# Reading a minibinder's interface with prefoldin subunit 1

The target is prefoldin subunit 1 from a land plant: MSRIPSFNSKLSGVILSFAFSFVMAAEINKEAFVELQGRLVETTSKLKHVQAQIRSKEAEKKRAFLTLEELGSLPEGTNTYRTLGKAFVLEPKDELIKEQQTKAEESDSAIATLVGSKEYLERQMKEVESNFRELLQNSPELARQVMAMSVS

The starting design is a 63-residue minibinder with two helices: SNDDDALNKRIKRKQIVLLIVQIMLGRNRRNELVAAGDDAEAEKVLKAAMADDKEIQKLKREL

Folding the sequences together gives this model.
């Protein structure tokens, strides 16, 4: 898409009929930009959400391993308890160990799924970035302005 | 982690690019509205562009 050249007001007053003058301005395909903007915002939001979920599951796994370490250090015959609301309920140590092992395994499985989703979203973001570069190549004046404003 | 930090900075740089383009489109839209005599709508578009510029400056400080 090309742009009407910039107006030059130094011409005679009659040429101030701006049908003969032109203004250089940045032009882009507005529909394409809005679509890419929406995709980048959506992809970025999903990526931040997945990052938070991964951190949460990593914390769950770490807590499970720390609890397993504590349980394994207990003297023989130690009474152990599980929290239920604000109360404590007697629970055999072997059952607490099994519960924590299951939590760690479930956390690992969830992390693996989330990492796959993160990689997919990263590829989607790179695709959107490539489409932005292509759009900007069709608008050299806008690309120069974006570069100038980005680095300052 | 370092990988998460690098990704977050990449996201912020892309958000800055998006805001810059949005401001440029807003400037063109404002010029059209002023030429058409719709000063009230032109002022709204200008205020939106000013808000976008503030967000750009915030994002740059976070990089």

The site is mostly helical. The binder's first helix lies against hydrophobic target residues, including F33, L40, L47, F132, L142 and V146, with the target's polar Q37 and charged K118 and E129 alongside. All structures and binding verdicts here come from computation, not experiment.

Each round alters the best design so far, called the reference, and is judged against it. Changes always refer to binder residues.

## 1. D4Q

The binder's D4 forms a salt bridge with target K118. Is D4Q predicted to bind at least as well as the reference?

No, it falls short. The variant cannot be placed reliably on the target, so its contacts are unknown. Glutamine lacks aspartate's negative charge, which suggests that the salt bridge is useful.

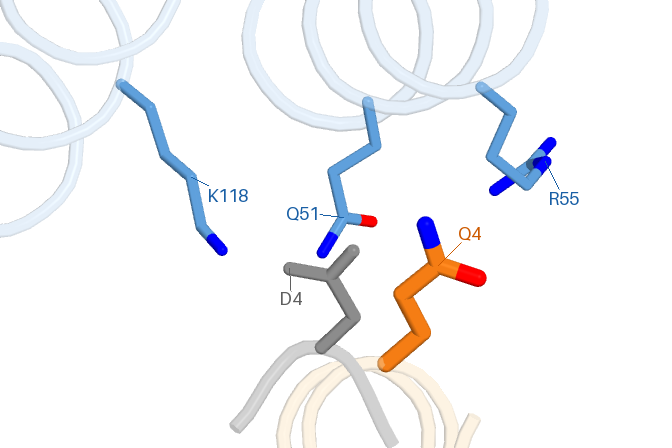
D4Q near target Q51, R55 and K118, with the old side chain gray, the new one orange and target residues blue. Each close-up shows one of several predicted models, with close polar atoms joined by dashes; some don't hold up in repeat predictions, and the text doesn't count them.

## 2. I11N/V21L/K60L

Binder I11 touches target T44 and M125, V21 meets target F33 and L142, and K60 hydrogen-bonds to the backbone of target S152. Is I11N/V21L/K60L stronger, weaker or unchanged?

Weaker, by prediction, and its position on the target is uncertain. Putting polar asparagine into a packing position may be costly, but the three effects cannot be separated.

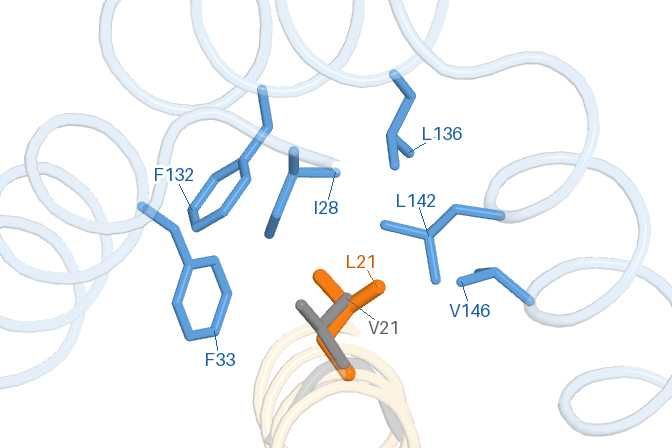
V21L, overlaid on the earlier design's pose, near target F33, F132, L142 and V146.

## 3. L18F

Midway along the first helix, L18 sits among target F33, Q37, L40 and F132. How does L18F compare with the reference in predicted affinity?

It outperforms it by a wide margin and becomes the new reference. Phenylalanine keeps those neighbors and adds target L36. The binder shifts, bringing I16 against target S150 and V21 against target V146, while I11 leaves target M125. The larger ring probably fills this partly aromatic pocket more completely.

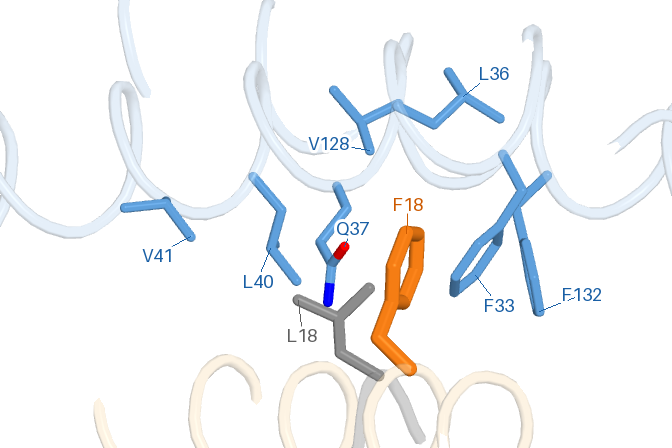
L18F among target F33, L36, Q37, L40 and F132.

## 4. R30Y

Late in the first helix, R30 has no lasting contact with the target. Would you call R30Y a gain, a loss or neutral?

Neutral for predicted binding, so the reference stays. Tyrosine rests against target F7 and hydrogen-bonds to the backbone of target P5, while binder K60 loses its bond to target S152. These effects may cancel.

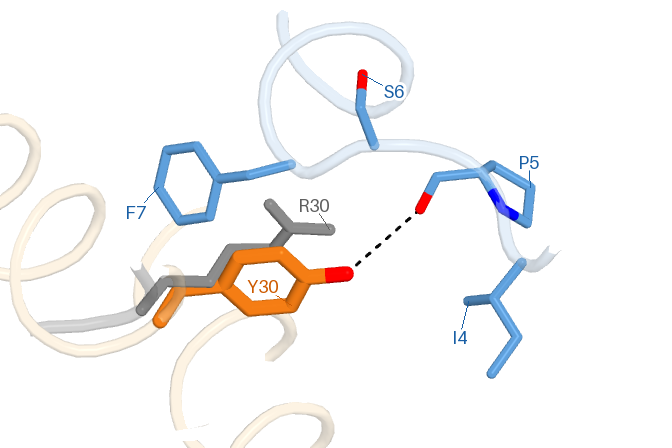
R30Y beside target I4, P5, S6 and F7.

## 5. N28Q

Binder N28 hydrogen-bonds to the backbone of target M24. Does N28Q strengthen, weaken or preserve binding?

It preserves it, by this estimate, and is not kept. The longer amide bonds to the backbone of target A26 and touches target A25. Binder I11 and D53 also pick up target M125 and S12, respectively. Trading one backbone partner for another apparently offers little.

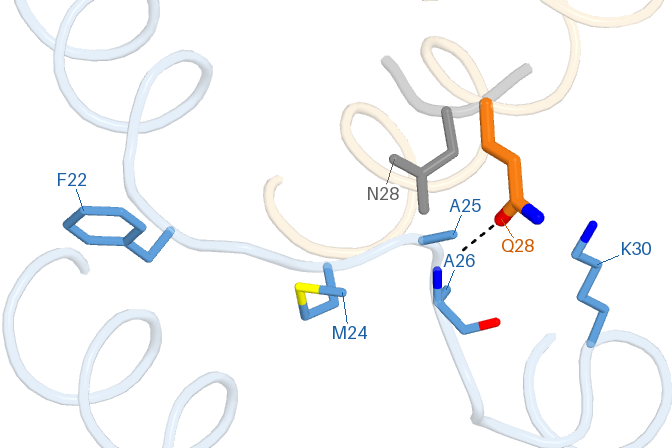
N28Q near target M24, A25 and A26.

## 6. N8D/R27K/A49S

Binder N8 hydrogen-bonds to target Q51. R27 lies against the target's F18 and F22 and bonds to the backbone of that F18, which the binder's second helix also touches through A49. Does N8D/R27K/A49S at least match the reference?

No, predicted binding falls short. The binder shifts, its D8 only grazes target Q51, and its K27 and S49 find no stable partners. Binder V21 and M24 also leave target V146. The thinner interface could explain the loss, though no single change can be blamed.

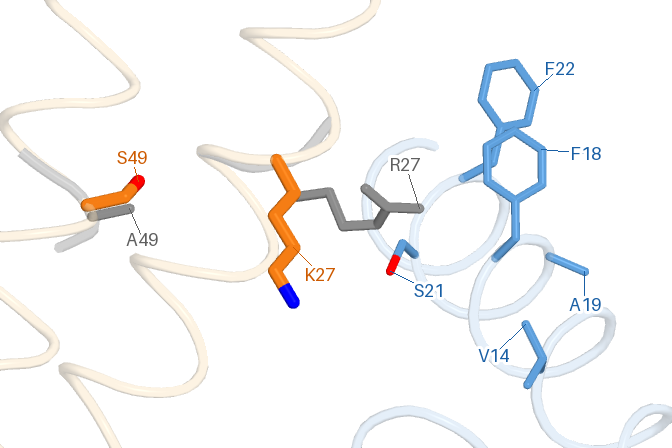
R27K/A49S near target V14, F18 and F22.

## 7. V21I

Binder V21 nestles against target F33, F132 and V146. Where does V21I belong: stronger, weaker or unchanged?

Predicted binding is unchanged, and valine stays. Isoleucine keeps the same partners, while binder I11 gains target M125 and binder N28 gains target F22. The pocket seems to accept an extra carbon without rewarding it.

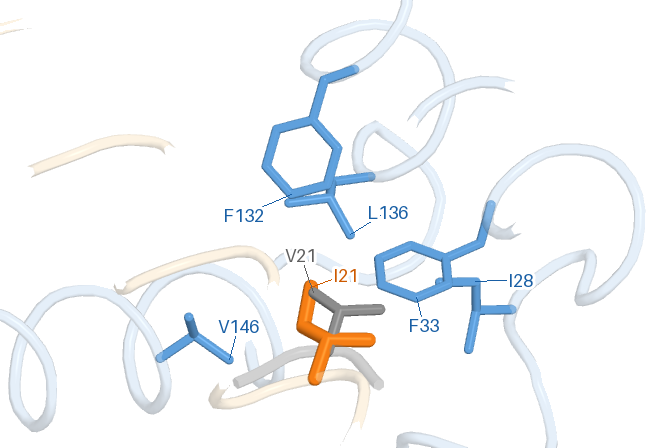
V21I among target F33, F132 and V146.

## 8. L7E

Early in the first helix, L7 leans against target E122. How does the affinity of L7E compare with the reference?

It is predicted to fall far short. No dependable arrangement of the complex emerges. Plausibly, glutamate both removes hydrophobic surface and is repelled by target E122.

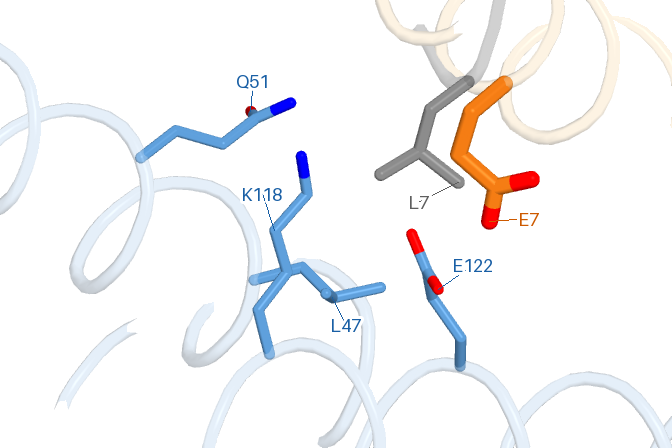
L7E, overlaid on the earlier design's pose, near target L47, K118 and E122.

## 9. L7K

The same leucine, resting on target E122, now becomes positively charged. Is L7K a gain, a loss or neutral?

A large predicted loss, even though lysine keeps the contact and forms a salt bridge with target E122. Binder I11, R13 and F18 gain contacts, but I16 and I20 leave target S150, and I20 also leaves target V146. Since both charges fare badly, leucine's nonpolar character probably matters more than charge pairing.

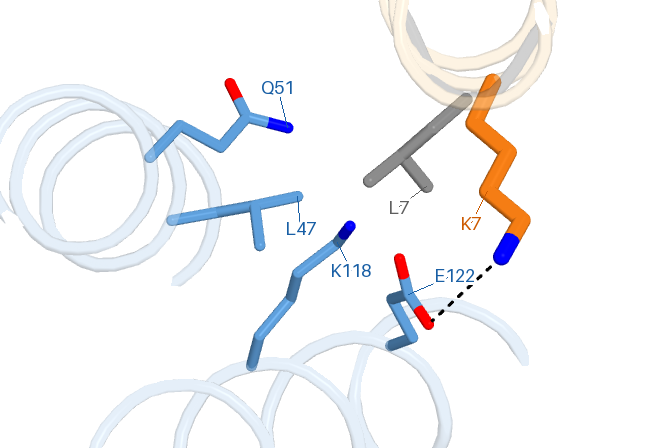
L7K near target L47, K118 and E122.

## 10. V17K/R27E/R30Y

Binder V17 touches target F132 and V146, R27 engages target F18 and F22, and R30 has no regular partner. Does V17K/R27E/R30Y strengthen, weaken or preserve binding?

It strengthens it, by this estimate, and all three changes enter the reference. K17 keeps valine's partners and extends to target M147 and S150. E27 touches target F7, while Y30 meets target I4 and F7 and bonds to the backbone of target P5. Binder I11 and F18 add target M125 and V128, respectively.

Lysine's long carbon chain may supply useful packing. R30Y alone was neutral, so the gain seems to need at least one of the other changes, but neither is tested alone.

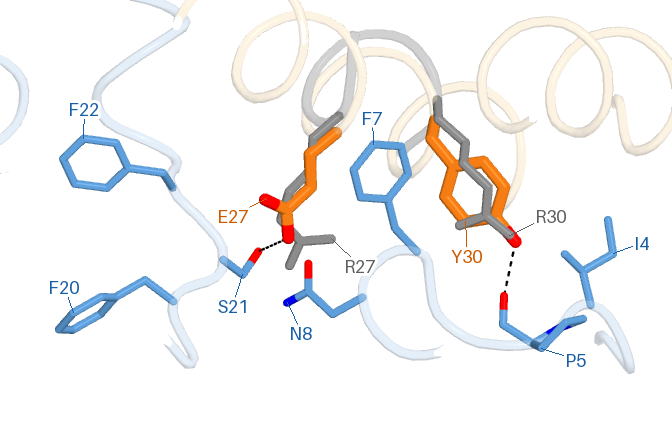
R27E/R30Y near target I4, P5, F7 and F22.

## 11. L7H

In this reference, binder L7 contacts target L47 and E122. Does L7H bind at least as well?

No, it is predicted to fall far below that bar. Histidine keeps target E122 but loses L47. Farther along, binder I16 and K17 leave target S150 and I20 leaves target V146, while contacts form with target V151. A polar ring appears to be a poor substitute for an aliphatic chain here.

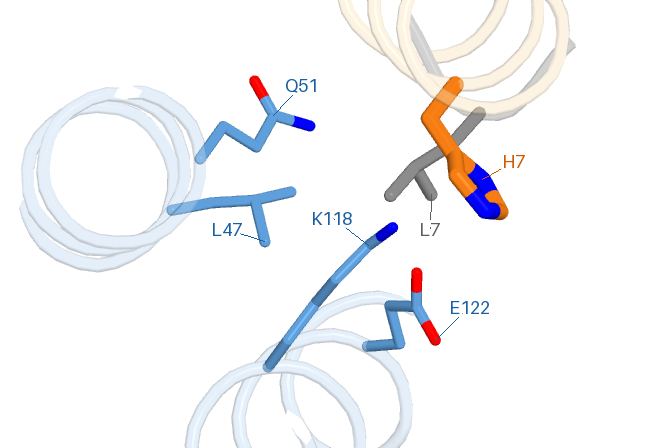
L7H beside target L47 and E122.

## 12. E27Q

Binder E27 rests on target F7. Would you sort E27Q as stronger, weaker or unchanged?

Unchanged in predicted binding, so glutamate stays. Glutamine still touches target F7 and adds a hydrogen bond to target N8, while binder V21 loses target V146. The negative charge seems dispensable.

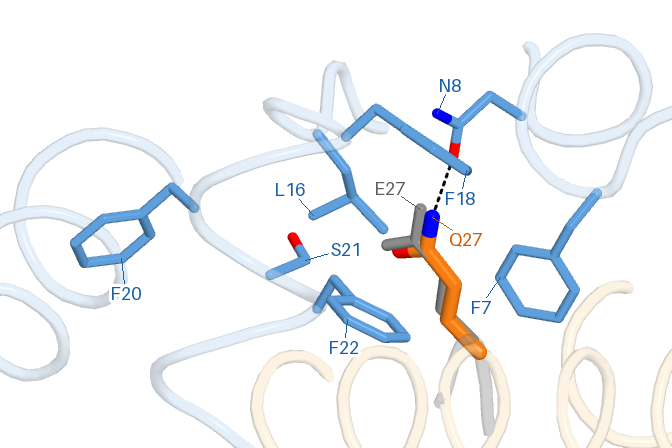
E27Q near target F7, N8 and F22.

## 13. E27N

E27N puts a shorter amide where glutamate meets target F7. How does its predicted affinity compare?

It matches the reference closely and is set aside. Asparagine touches target F7 and F22. Together with the previous round, this suggests some freedom in length as well as charge.

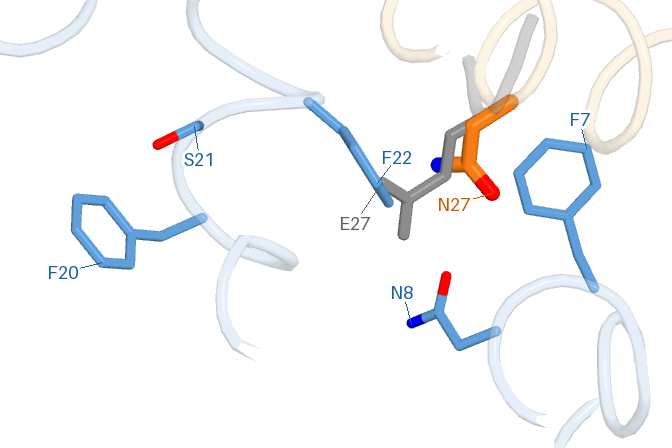
E27N near target F7 and F22.

## 14. E43L

On the binder's second helix, E43 makes no consistent target contact. Is E43L a gain, a loss or neutral for binding?

Neutral, as modelled, and the reference stands. Leucine reaches target I4 and P5. These lie in a loop near the chain's end, where added packing may be worth little.

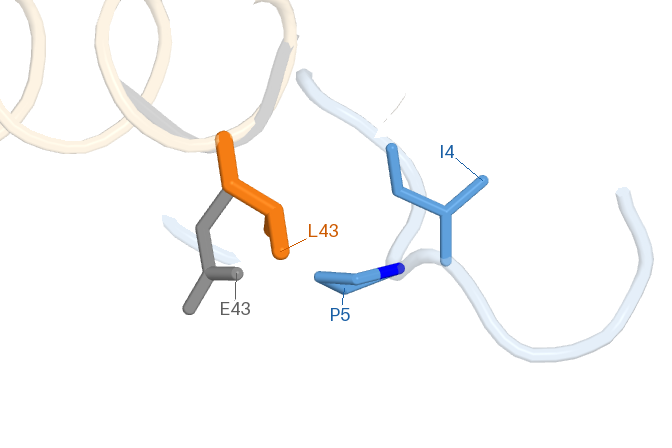
E43L beside target I4 and P5.

## 15. K14H

Binder K14 lies along target E129 and forms a salt bridge with it. Do you expect K14H to strengthen, weaken or preserve binding?

The estimate is that it preserves it, leaving the reference as it is. Histidine touches and hydrogen-bonds to target E129. Binder E27 gains target F22, and binder R10 comes near the like-charged target K126. The salt bridge at position 14 appears replaceable.

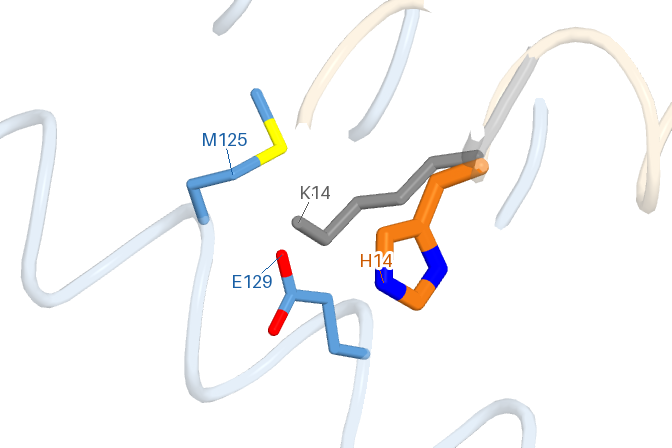
K14H near target M125 and E129.

## 16. L7V

L7V shortens the side chain that touches target L47 and E122. Does it meet the bar set by the reference?

Yes, it matches it in predicted binding, though leucine is retained. Valine contacts only target E122. Histidine also lost target L47 and fared far worse, so that contact alone cannot explain the pattern. Aliphatic character is the likelier requirement.

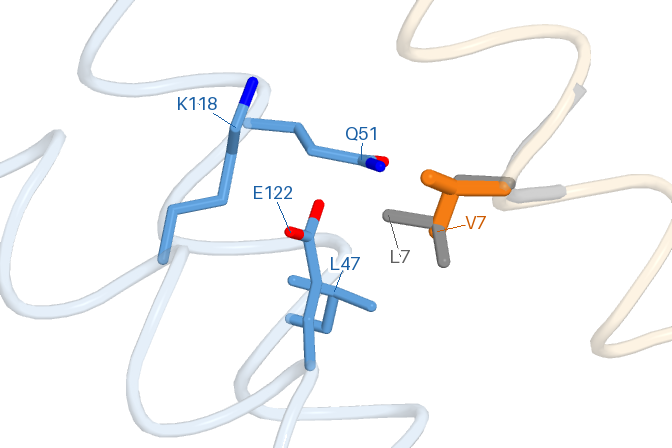
L7V beside target L47 and E122.

## 17. D4Y/Q22Y/N28W

Binder D4 touches target Q51 and pairs with target K118. Q22 meets target F33 and hydrogen-bonds to target Q37, while N28 just brushes target F22, A25 and A26. Is D4Y/Q22Y/N28W stronger, weaker or unchanged?

Far weaker, by prediction. Y4 moves to target K48, giving up the salt bridge. Y22 touches target V34 and Q37 and bonds to Q37 and the F33 backbone, and W28 lies against target S21, F22 and A25.

Binder K14 and K17 gain contacts with target L40 and E129, respectively, but L7 loses target E122, N8 loses its bond to target Q51, and K14 no longer packs against target E129. The bulky rings may together disturb the helix's fit.

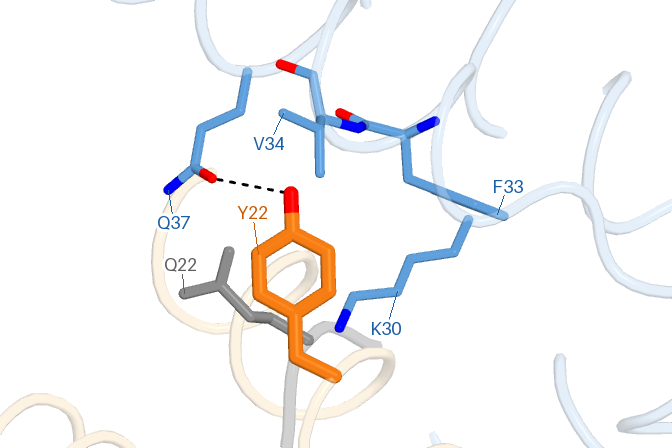
Q22Y near target K30, F33, V34 and Q37.

## 18. K14L

K14L places a nonpolar side chain where lysine touches and pairs with target E129. How does it compare in predicted affinity?

It outperforms the reference and replaces it. Leucine still touches target E129 and reaches target L40, beside the pocket holding binder F18. Extending this hydrophobic patch probably outweighs the lost salt bridge, binder I11's departure from target T44, and binder R10's approach to target K126.

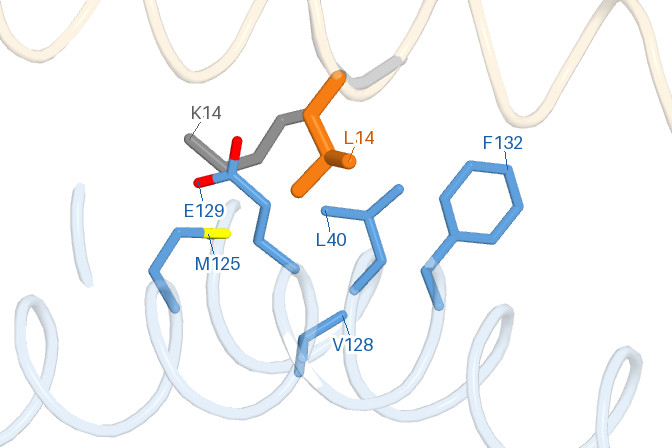
K14L among target L40, M125, V128, E129 and F132.

## What the predictions favor

The best design overall carries K14L/V17K/L18F/R27E/R30Y: SNDDDALNKRIKRLQIKFLIVQIMLGENRYNELVAAGDDAEAEKVLKAAMADDKEIQKLKREL

It is predicted to bind far better than the start, and its interface is modelled with confidence.

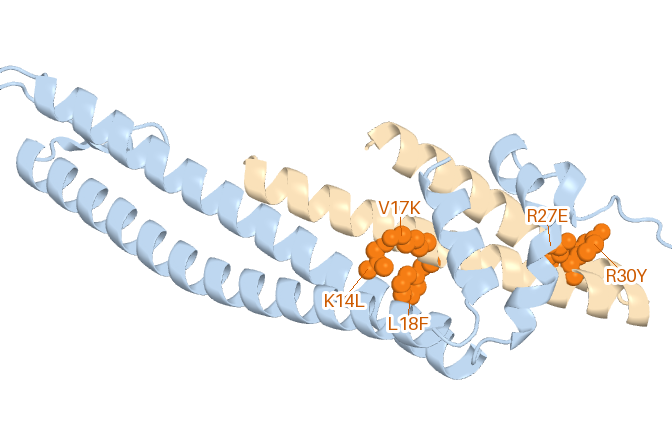
The final complex, with the target pale blue, the binder pale orange and side chains that differ from the start as orange spheres.

The predictions favor a largely hydrophobic face along the binder's first helix. At its center, position 18 prefers phenylalanine to leucine among target F33, L36, L40 and F132. One turn away, position 14 prefers leucine to a salt-bridging lysine. Position 7 needs an aliphatic side chain such as leucine or valine, and position 21 accepts valine or isoleucine. Binder I11, I20, M24 and L25 extend this face.

Around it, the predictions favor keeping aspartate at position 4, opposite target K118. Binder K17, E27 and Y30 help as a set, reaching toward both ends of the target chain, although position 27 takes an amide equally well. The second helix adds contacts around target F7, K10 and S12.

The predictions argue against charged residues or histidine at position 7, against bulky aromatics at 4, 22 and 28 together, and against the combinations I11N/V21L/K60L and N8D/R27K/A49S. Single added contacts at the rim make little computed difference, while fuller packing around target L40 and F132 brings the clearest predicted benefit.